# Mutations in a nanobody directed at mitochondrial glutaredoxin-2

Target, mitochondrial glutaredoxin-2: MSKAAAKEFADAAIVGNKVVVFSKSYCPFCKKAKAALRDAGLTDFKVIELEDMDNMDAIQDYMLELTKGRSVPRVFIGGKFVGGGDDVAKLQSQGKLKPMLQKVGAL

Starting nanobody (VHH): EVQLVESGGGLVQPGGSLTLSCAASGFTLVTSDAAWYRQAPGKKRELVAYISLRGNTVYMKSVKGRFTISRDNAKNSVYLQMNSLRAEDTAVYYCAATLYLTPRQYWGQGTLVTVSS

The site comprised a helical stretch of the target, including Ala5, Glu8, Phe9, Ala12, Val15 and Gly16, together with Asn17, the strand residue Lys46 and the segment from Glu51 to Asn55. The binder met it with its complementarity-determining regions (CDRs) and several framework residues. Numbering is sequential along each chain and follows no antibody scheme.

All structures and binding effects were computed, not measured, and could be mistaken. Each trial mutated the best binder so far, called the baseline.

## Trial 1: V30S and Q105E

The binder's Val30, in CDR1, had no stable target contact. Gln105, in CDR3, lay against target Gly16, shared a backbone hydrogen bond with it and also bonded to Asn17. Swapping in V30S and Q105E gave a stronger predicted binder, which became the baseline.

Glu105 kept both hydrogen bonds and added a salt bridge to target Lys46, although binder Leu47 lost contact with target Met53. Ser30 remained unengaged. The new charge pair plausibly explained the gain, but neither mutation was tested alone.

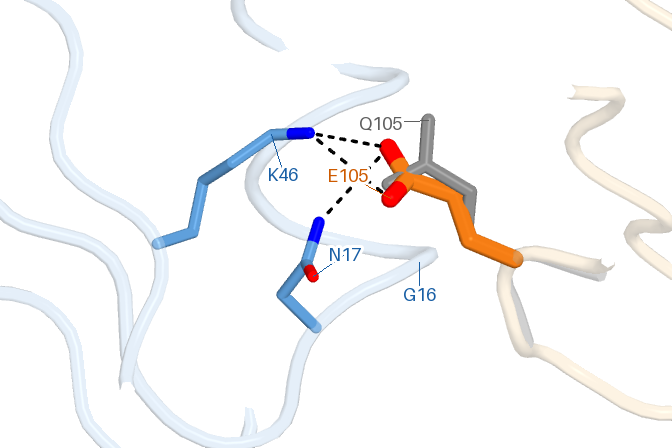
Q105E beside target Gly16, Asn17 and Lys46, with the old side chain gray, the new one orange and target residues blue. In every panel, a dashed line is a polar contact in that particular model; a bond that most other predictions lack is treated as absent in the text.

## Trial 2: Y59G and Y100K

Tyr59, in CDR2, shared a backbone hydrogen bond with target Asp54, and Tyr100, in CDR3, rested on target Val15. The Y59G/Y100K variant was predicted to engage the target less strongly than the baseline did, and was dropped.

Gly59 preserved the backbone bond and added one to target Asn55, but Lys100 found no lasting partner. Lysine may have been a poor cover for the nonpolar valine, or glycine may have made CDR2 too flexible.

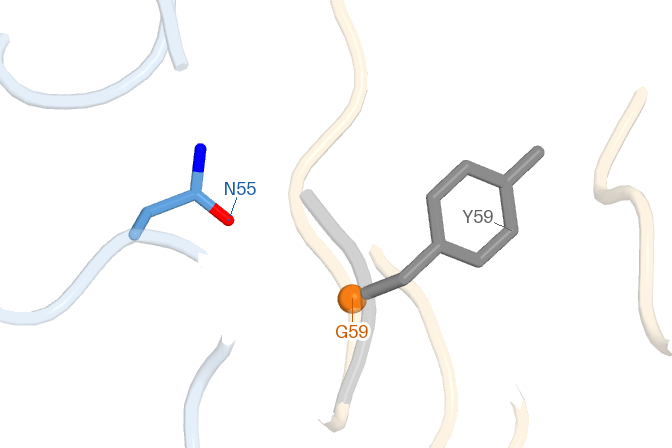
Y59G with target Asn55.

## Trial 3: Y50N and R54H

In CDR2, Tyr50 lay against target Glu8 and Phe9 and hydrogen-bonded to the Glu8 backbone, while Arg54 formed a salt bridge with that glutamate. Relative to the baseline, Y50N with R54H was predicted to be highly detrimental to binding.

Asn50 touched only target Phe9, and His54 replaced the salt bridge with a hydrogen bond. Binder Lys61 also lost its packing against target Asp54. Asparagine was probably too short to span both helix residues, though the lost charge pair could also have contributed.

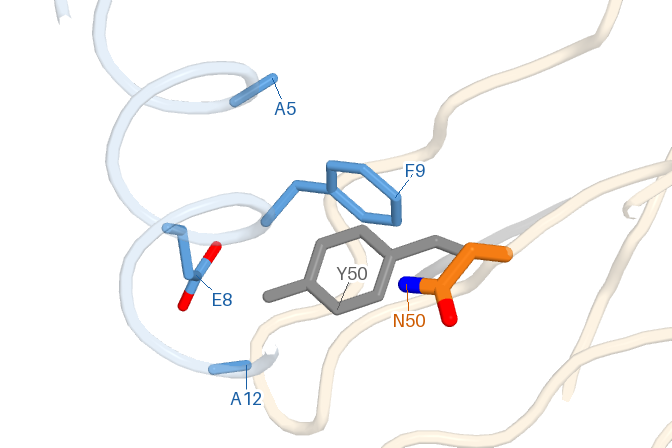
Y50N with target Ala5, Glu8, Phe9 and Ala12.

## Trial 4: D33T and Y100L

Asp33, in CDR1, touched target Ala12, and Tyr100 covered target Val15. The D33T/Y100L variant was modelled as a far worse binder than the baseline.

Thr33 only grazed target Ala12, which Leu100 now contacted in place of Val15. Binder Tyr50, Val58 and Thr98 lost packing against target Glu8, Ala5 and Ala12, respectively, although Leu47 regained target Met53. The pair thus seemed to loosen the fit along the helix.

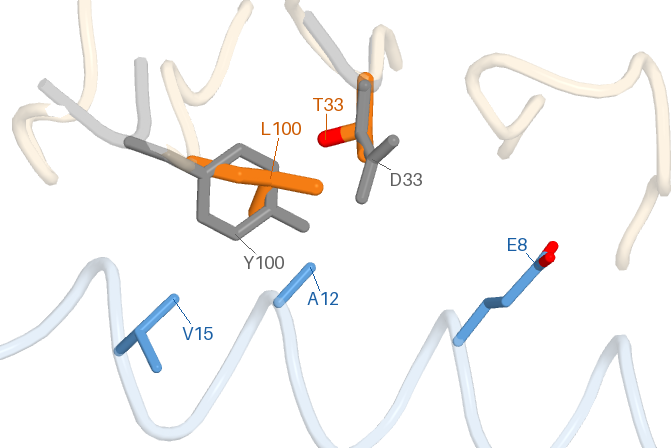
Y100L and D33T with target Glu8, Ala12 and Val15.

## Trial 5: L53R and Y100F

Leu53, in CDR2, made no persistent contact, whereas Tyr100 sat on target Val15. With L53R and Y100F swapped in, the binder ended up stronger in the prediction, and both mutations were carried forward.

Phe100 covered target Ala12 as well as Val15, and binder Tyr50 gained a hydrogen bond to the target's Phe9 backbone. Arg53 had no regular partner. An aromatic ring without a hydroxyl probably suited this nonpolar patch, although an indirect contribution from Arg53 was not excluded.

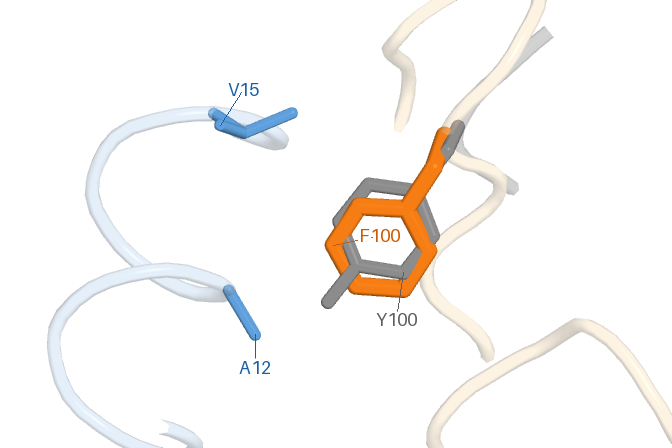
Y100F with target Ala12 and Val15.

## Trial 6: V58I and P103R

Val58, in CDR2, nestled among target Ala5, Phe9 and Asn55, and Pro103, in CDR3, touched target Val15. In the model, the V58I/P103R variant engaged the target about as strongly as the baseline did, and it was not adopted.

Ile58 and Arg103 kept their predecessors' partners. Position 58 apparently had room for a slightly larger aliphatic group, and the hydrocarbon stem of arginine may have stood in for proline.

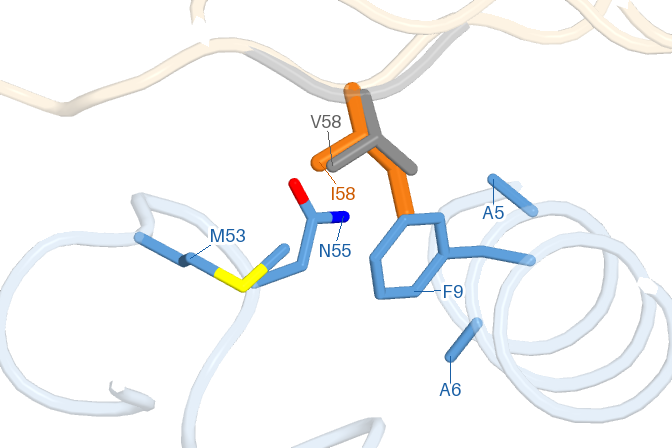
V58I with target Ala5, Ala6, Phe9, Met53 and Asn55.

## Trial 7: L29I and P103R

Leu29, in CDR1, had no consistent target contact, and Pro103 lay against target Val15. L29I with P103R was computed to be strongly detrimental to binding relative to the baseline.

Ile29 stayed unengaged and Arg103 still reached target Val15. Binder Tyr50 and Glu105 lost their hydrogen bonds to the backbone of target Phe9 and Gly16, respectively, while Leu47 gained contact with target Met53. Isoleucine branches close to the backbone and may have reshaped CDR1, disturbing the interface indirectly.

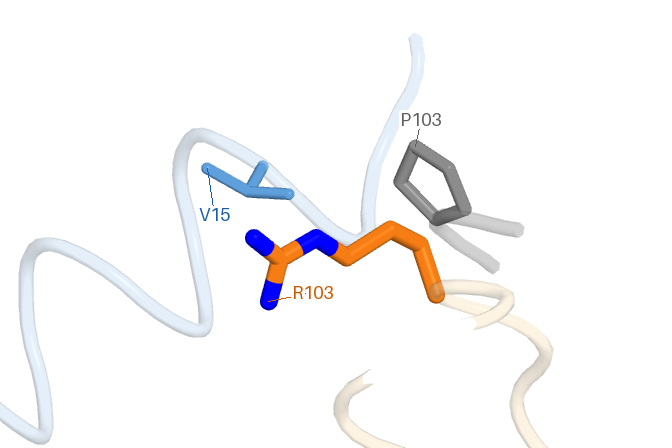
P103R with target Val15.

## Trial 8: S52G and T98V

Ser52, in CDR2, touched and hydrogen-bonded to target Glu8, and Thr98, in CDR3, met target Ala12. The S52G/T98V variant was predicted to be a much worse binder than the baseline.

Val98 retained the contact, but Gly52 scarcely reached target Glu8. Binder Asp33 now lay near that glutamate, bringing like charges together. The missing hydroxyl and this repulsion probably outweighed new packing by binder Arg54 on target Glu8 and Asn56 on target Ala4, though T98V may have added to the cost.

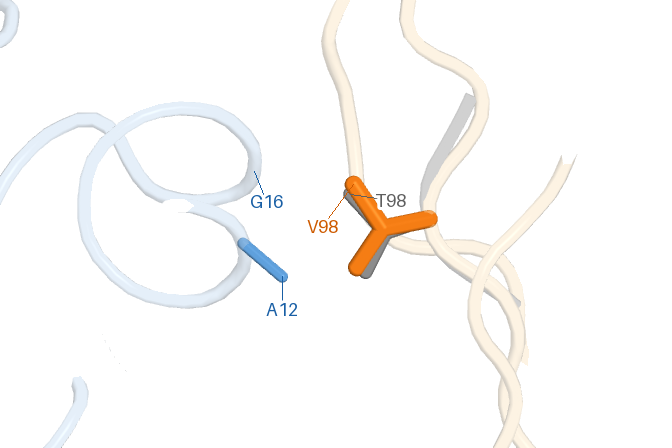
T98V with target Ala12 and Gly16.

## Trial 9: S52K and T57M

Ser52 bonded to target Glu8, while Thr57, also in CDR2, only brushed target Ala5. Introducing S52K and T57M left a far weaker predicted binder.

The variant could not be placed reliably on the target, so its contacts were unknown. Despite its complementary charge, lysine may have been too long for the space that serine occupied.

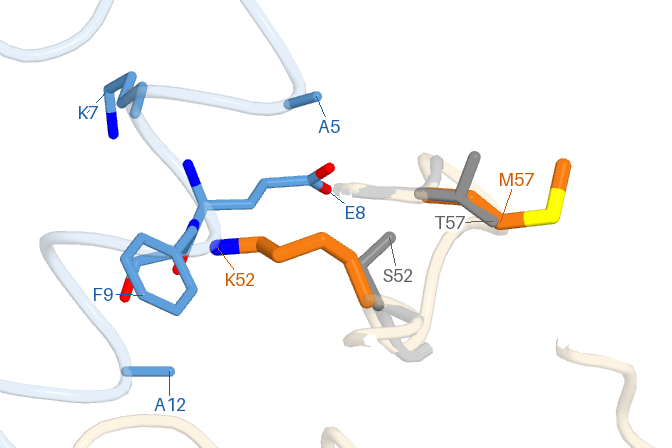
S52K and T57M laid onto the earlier design's pose, with target Ala5, Lys7, Glu8, Phe9 and Ala12.

## Trial 10: L29F and P103R

The baseline still carried Leu29, with no stable partner, and Pro103, against target Val15. The L29F/P103R variant was predicted to engage the target more strongly than the baseline did, and replaced it.

Phe29 made no lasting contact and Arg103 rested on target Val15, so the contacts did not explain the gain. This variant differed from that of trial 7 only at position 29, where phenylalanine was therefore much preferred to isoleucine. Its ring may have supported the loops through packing within the nanobody.

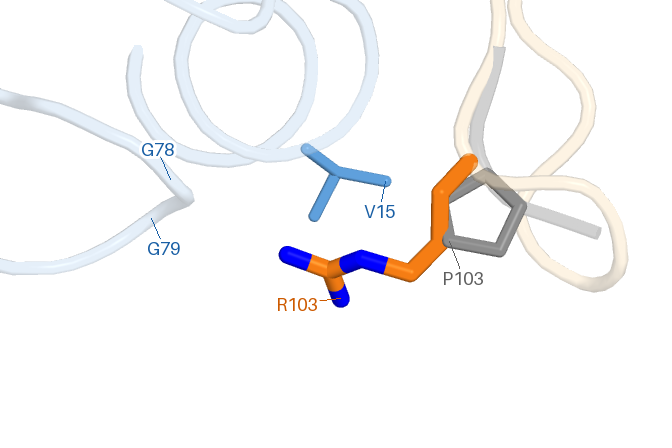
P103R with target Val15, Gly78 and Gly79.

## Trial 11: Y50N and T98V

Tyr50 lay across target Glu8 and Phe9 and hydrogen-bonded to the backbone of both, and Thr98 touched target Ala12. Y50N with T98V was expected to be very detrimental to binding relative to the new baseline.

Asn50 kept only the packing against target Phe9, Val98 still met target Ala12, and binder Tyr59 gained a backbone hydrogen bond to target Asp54. As in trial 3, the loss of tyrosine's reach was a likely cause, although T98V was again not isolated.

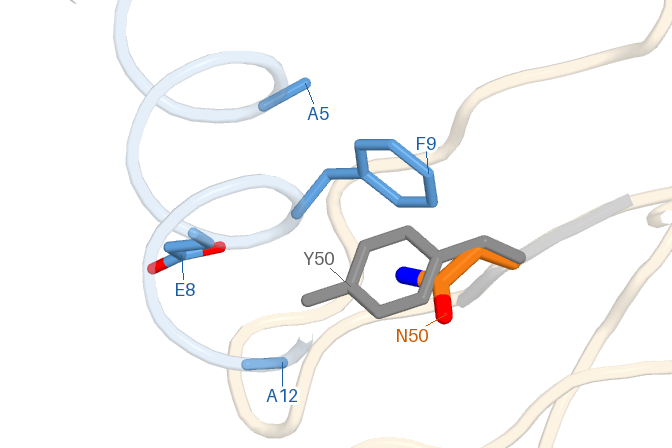
Y50N with target Ala5, Glu8, Phe9 and Ala12.

## Trial 12: Y50E and S52P

Tyr50 and Ser52 both held target Glu8, and the tyrosine also engaged target Phe9. The Y50E/S52P variant was computed to be a far poorer binder than the baseline.

No dependable arrangement of the complex emerged. Glutamate may have been repelled by target Glu8, while proline removed a hydroxyl and could have strained the CDR2 backbone.

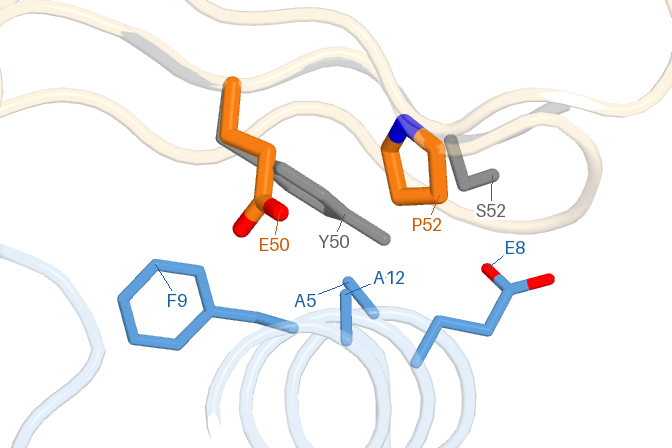
Y50E and S52P laid onto the earlier design's pose, with target Ala5, Glu8, Phe9 and Ala12.

## Trial 13: Y50D and R103K

Tyr50 spanned target Glu8 and Phe9, and Arg103 leaned on target Val15. With Y50D and R103K swapped in, the modelled binder ended up much weaker.

Its position on the target was uncertain. R103K conserved the charge, so the likelier cause was the short, acidic aspartate replacing an aromatic ring beside target Glu8.

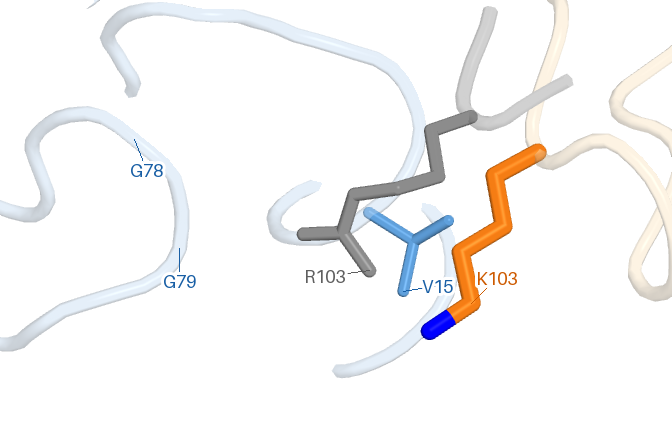
R103K laid onto the earlier design's pose, with target Val15, Gly78 and Gly79.

## Trial 14: Y50K and R103V

These mutations again replaced Tyr50, on target Glu8 and Phe9, and Arg103, on target Val15. The Y50K/R103V variant was predicted to engage the target far less strongly than the baseline did.

The modelled complex was too uncertain to assign contacts. Variants with neutral polar, acidic and basic residues at position 50 had all fared badly, suggesting a need for tyrosine's shape and hydroxyl more than any charge. Each, however, carried a second mutation.

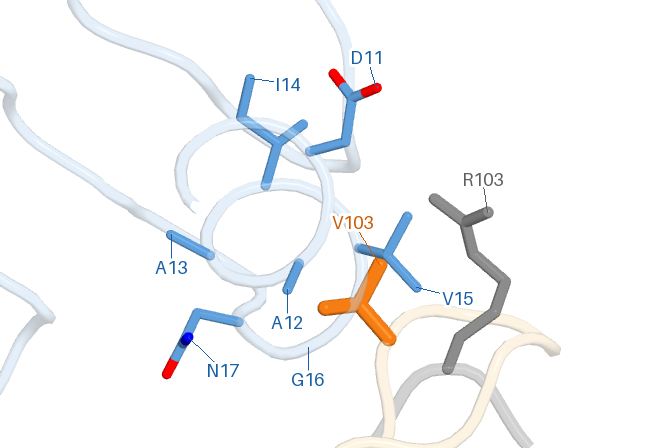
R103V laid onto the earlier design's pose, with target Asp11 through Asn17.

## Trial 15: F100D and R103M

Phe100 covered target Ala12 and Val15, and Arg103 also touched the valine. Relative to the baseline, F100D with R103M was predicted to be severely detrimental to binding.

Met103 maintained its contact, but Asp100 had no stable partner, and binder Tyr50 lost its bond to the target's Phe9 backbone. Like lysine in trial 2, a charged residue at position 100 seemed ill suited to the nonpolar patch.

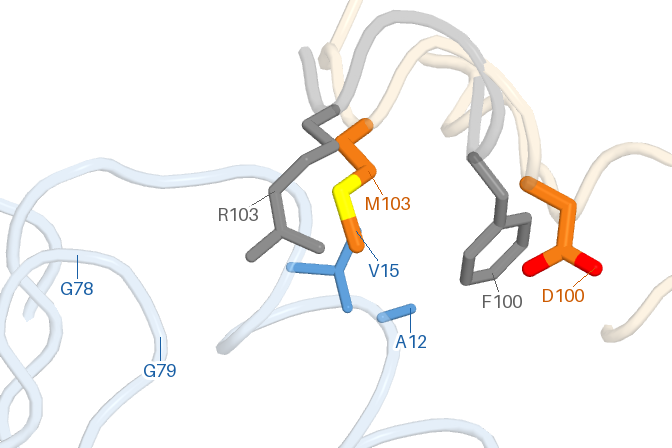
R103M and F100D with target Ala12, Val15, Gly78 and Gly79.

## Trial 16: T31I and R54K

Thr31, in CDR1, had no regular target contact, and Arg54 by now only skimmed target Glu8. The T31I/R54K variant was modelled as about as good a binder as the baseline, which was retained.

Ile31 remained unengaged, and Lys54 made the same marginal contact. Both positions probably lay too far toward the periphery for these substitutions to matter.

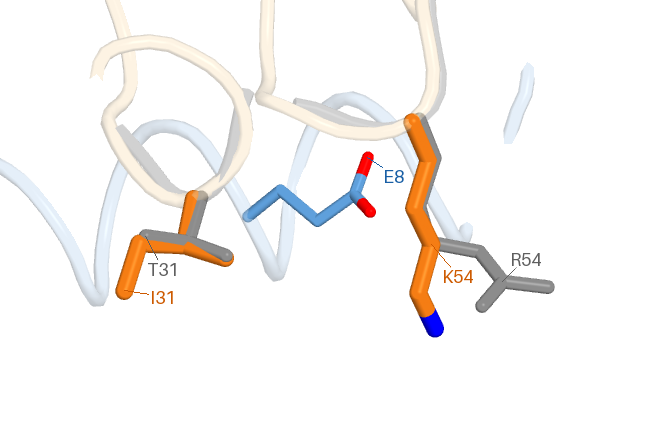
R54K and T31I with target Glu8.

## Trial 17: V58F and R103T

Val58 fitted against target Ala5, Phe9 and Asn55, and Arg103 against target Val15. Swapping in V58F and R103T produced a much weaker predicted binder.

No binding geometry could be assigned with confidence. Phenylalanine may have overfilled a space that accepted valine and isoleucine, although the shorter Thr103 could also have lost packing.

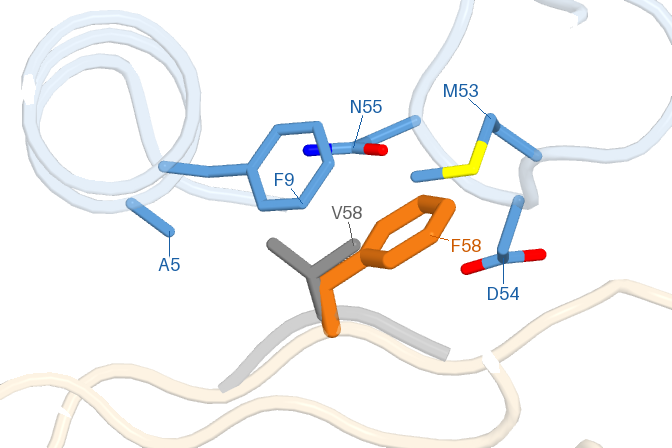
V58F laid onto the earlier design's pose, with target Ala5, Phe9, Met53, Asp54 and Asn55.

## Final design: L29F, V30S, L53R, Y100F, P103R and Q105E

The best design combined the mutations of trials 1, 5 and 10. It was predicted to bind far better than the starting nanobody, and its interface was modelled with confidence.

Final nanobody: EVQLVESGGGLVQPGGSLTLSCAASGFTFSTSDAAWYRQAPGKKRELVAYISRRGNTVYMKSVKGRFTISRDNAKNSVYLQMNSLRAEDTAVYYCAATLFLTRREYWGQGTLVTVSS

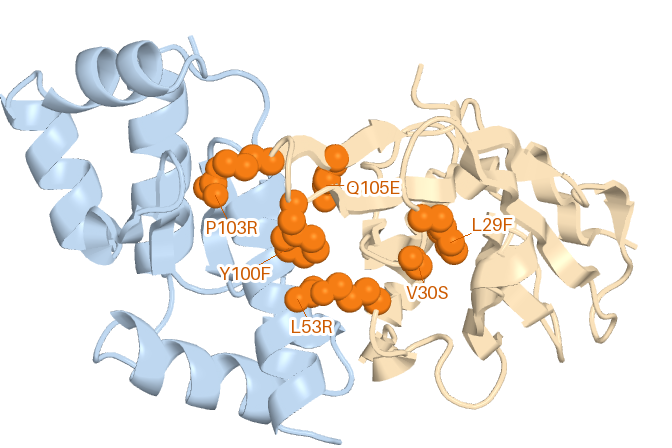
The whole final complex, with the target pale blue, the binder pale orange and side chains that differ from the start as orange spheres.

The predictions favored a binder that gripped the target helix with two aromatic residues: Tyr50, packing against and hydrogen-bonding to target Glu8 and Phe9, and Phe100, covering target Ala12 and Val15. They also favored a small hydrogen-bonding side chain at binder position 52, valine or isoleucine at 58, and glutamate at 105 opposite target Lys46. Proline or arginine at 103 could pack against target Val15, and phenylalanine was preferred at 29 despite lacking a stable contact. In the framework, binder Tyr37 bonded to target Lys46, Leu47 met target Phe9 and Met53, and Lys61 and Lys64 engaged the target's acidic stretch from Glu51 to Asp54, though none of these was varied.

The predictions disfavored variants that replaced binder Tyr50, put glycine, proline or lysine at 52, enlarged 58 to phenylalanine, placed leucine or a charge at 100, or introduced isoleucine at 29. Because the mutations came in pairs, most of these single-position preferences remained inferences.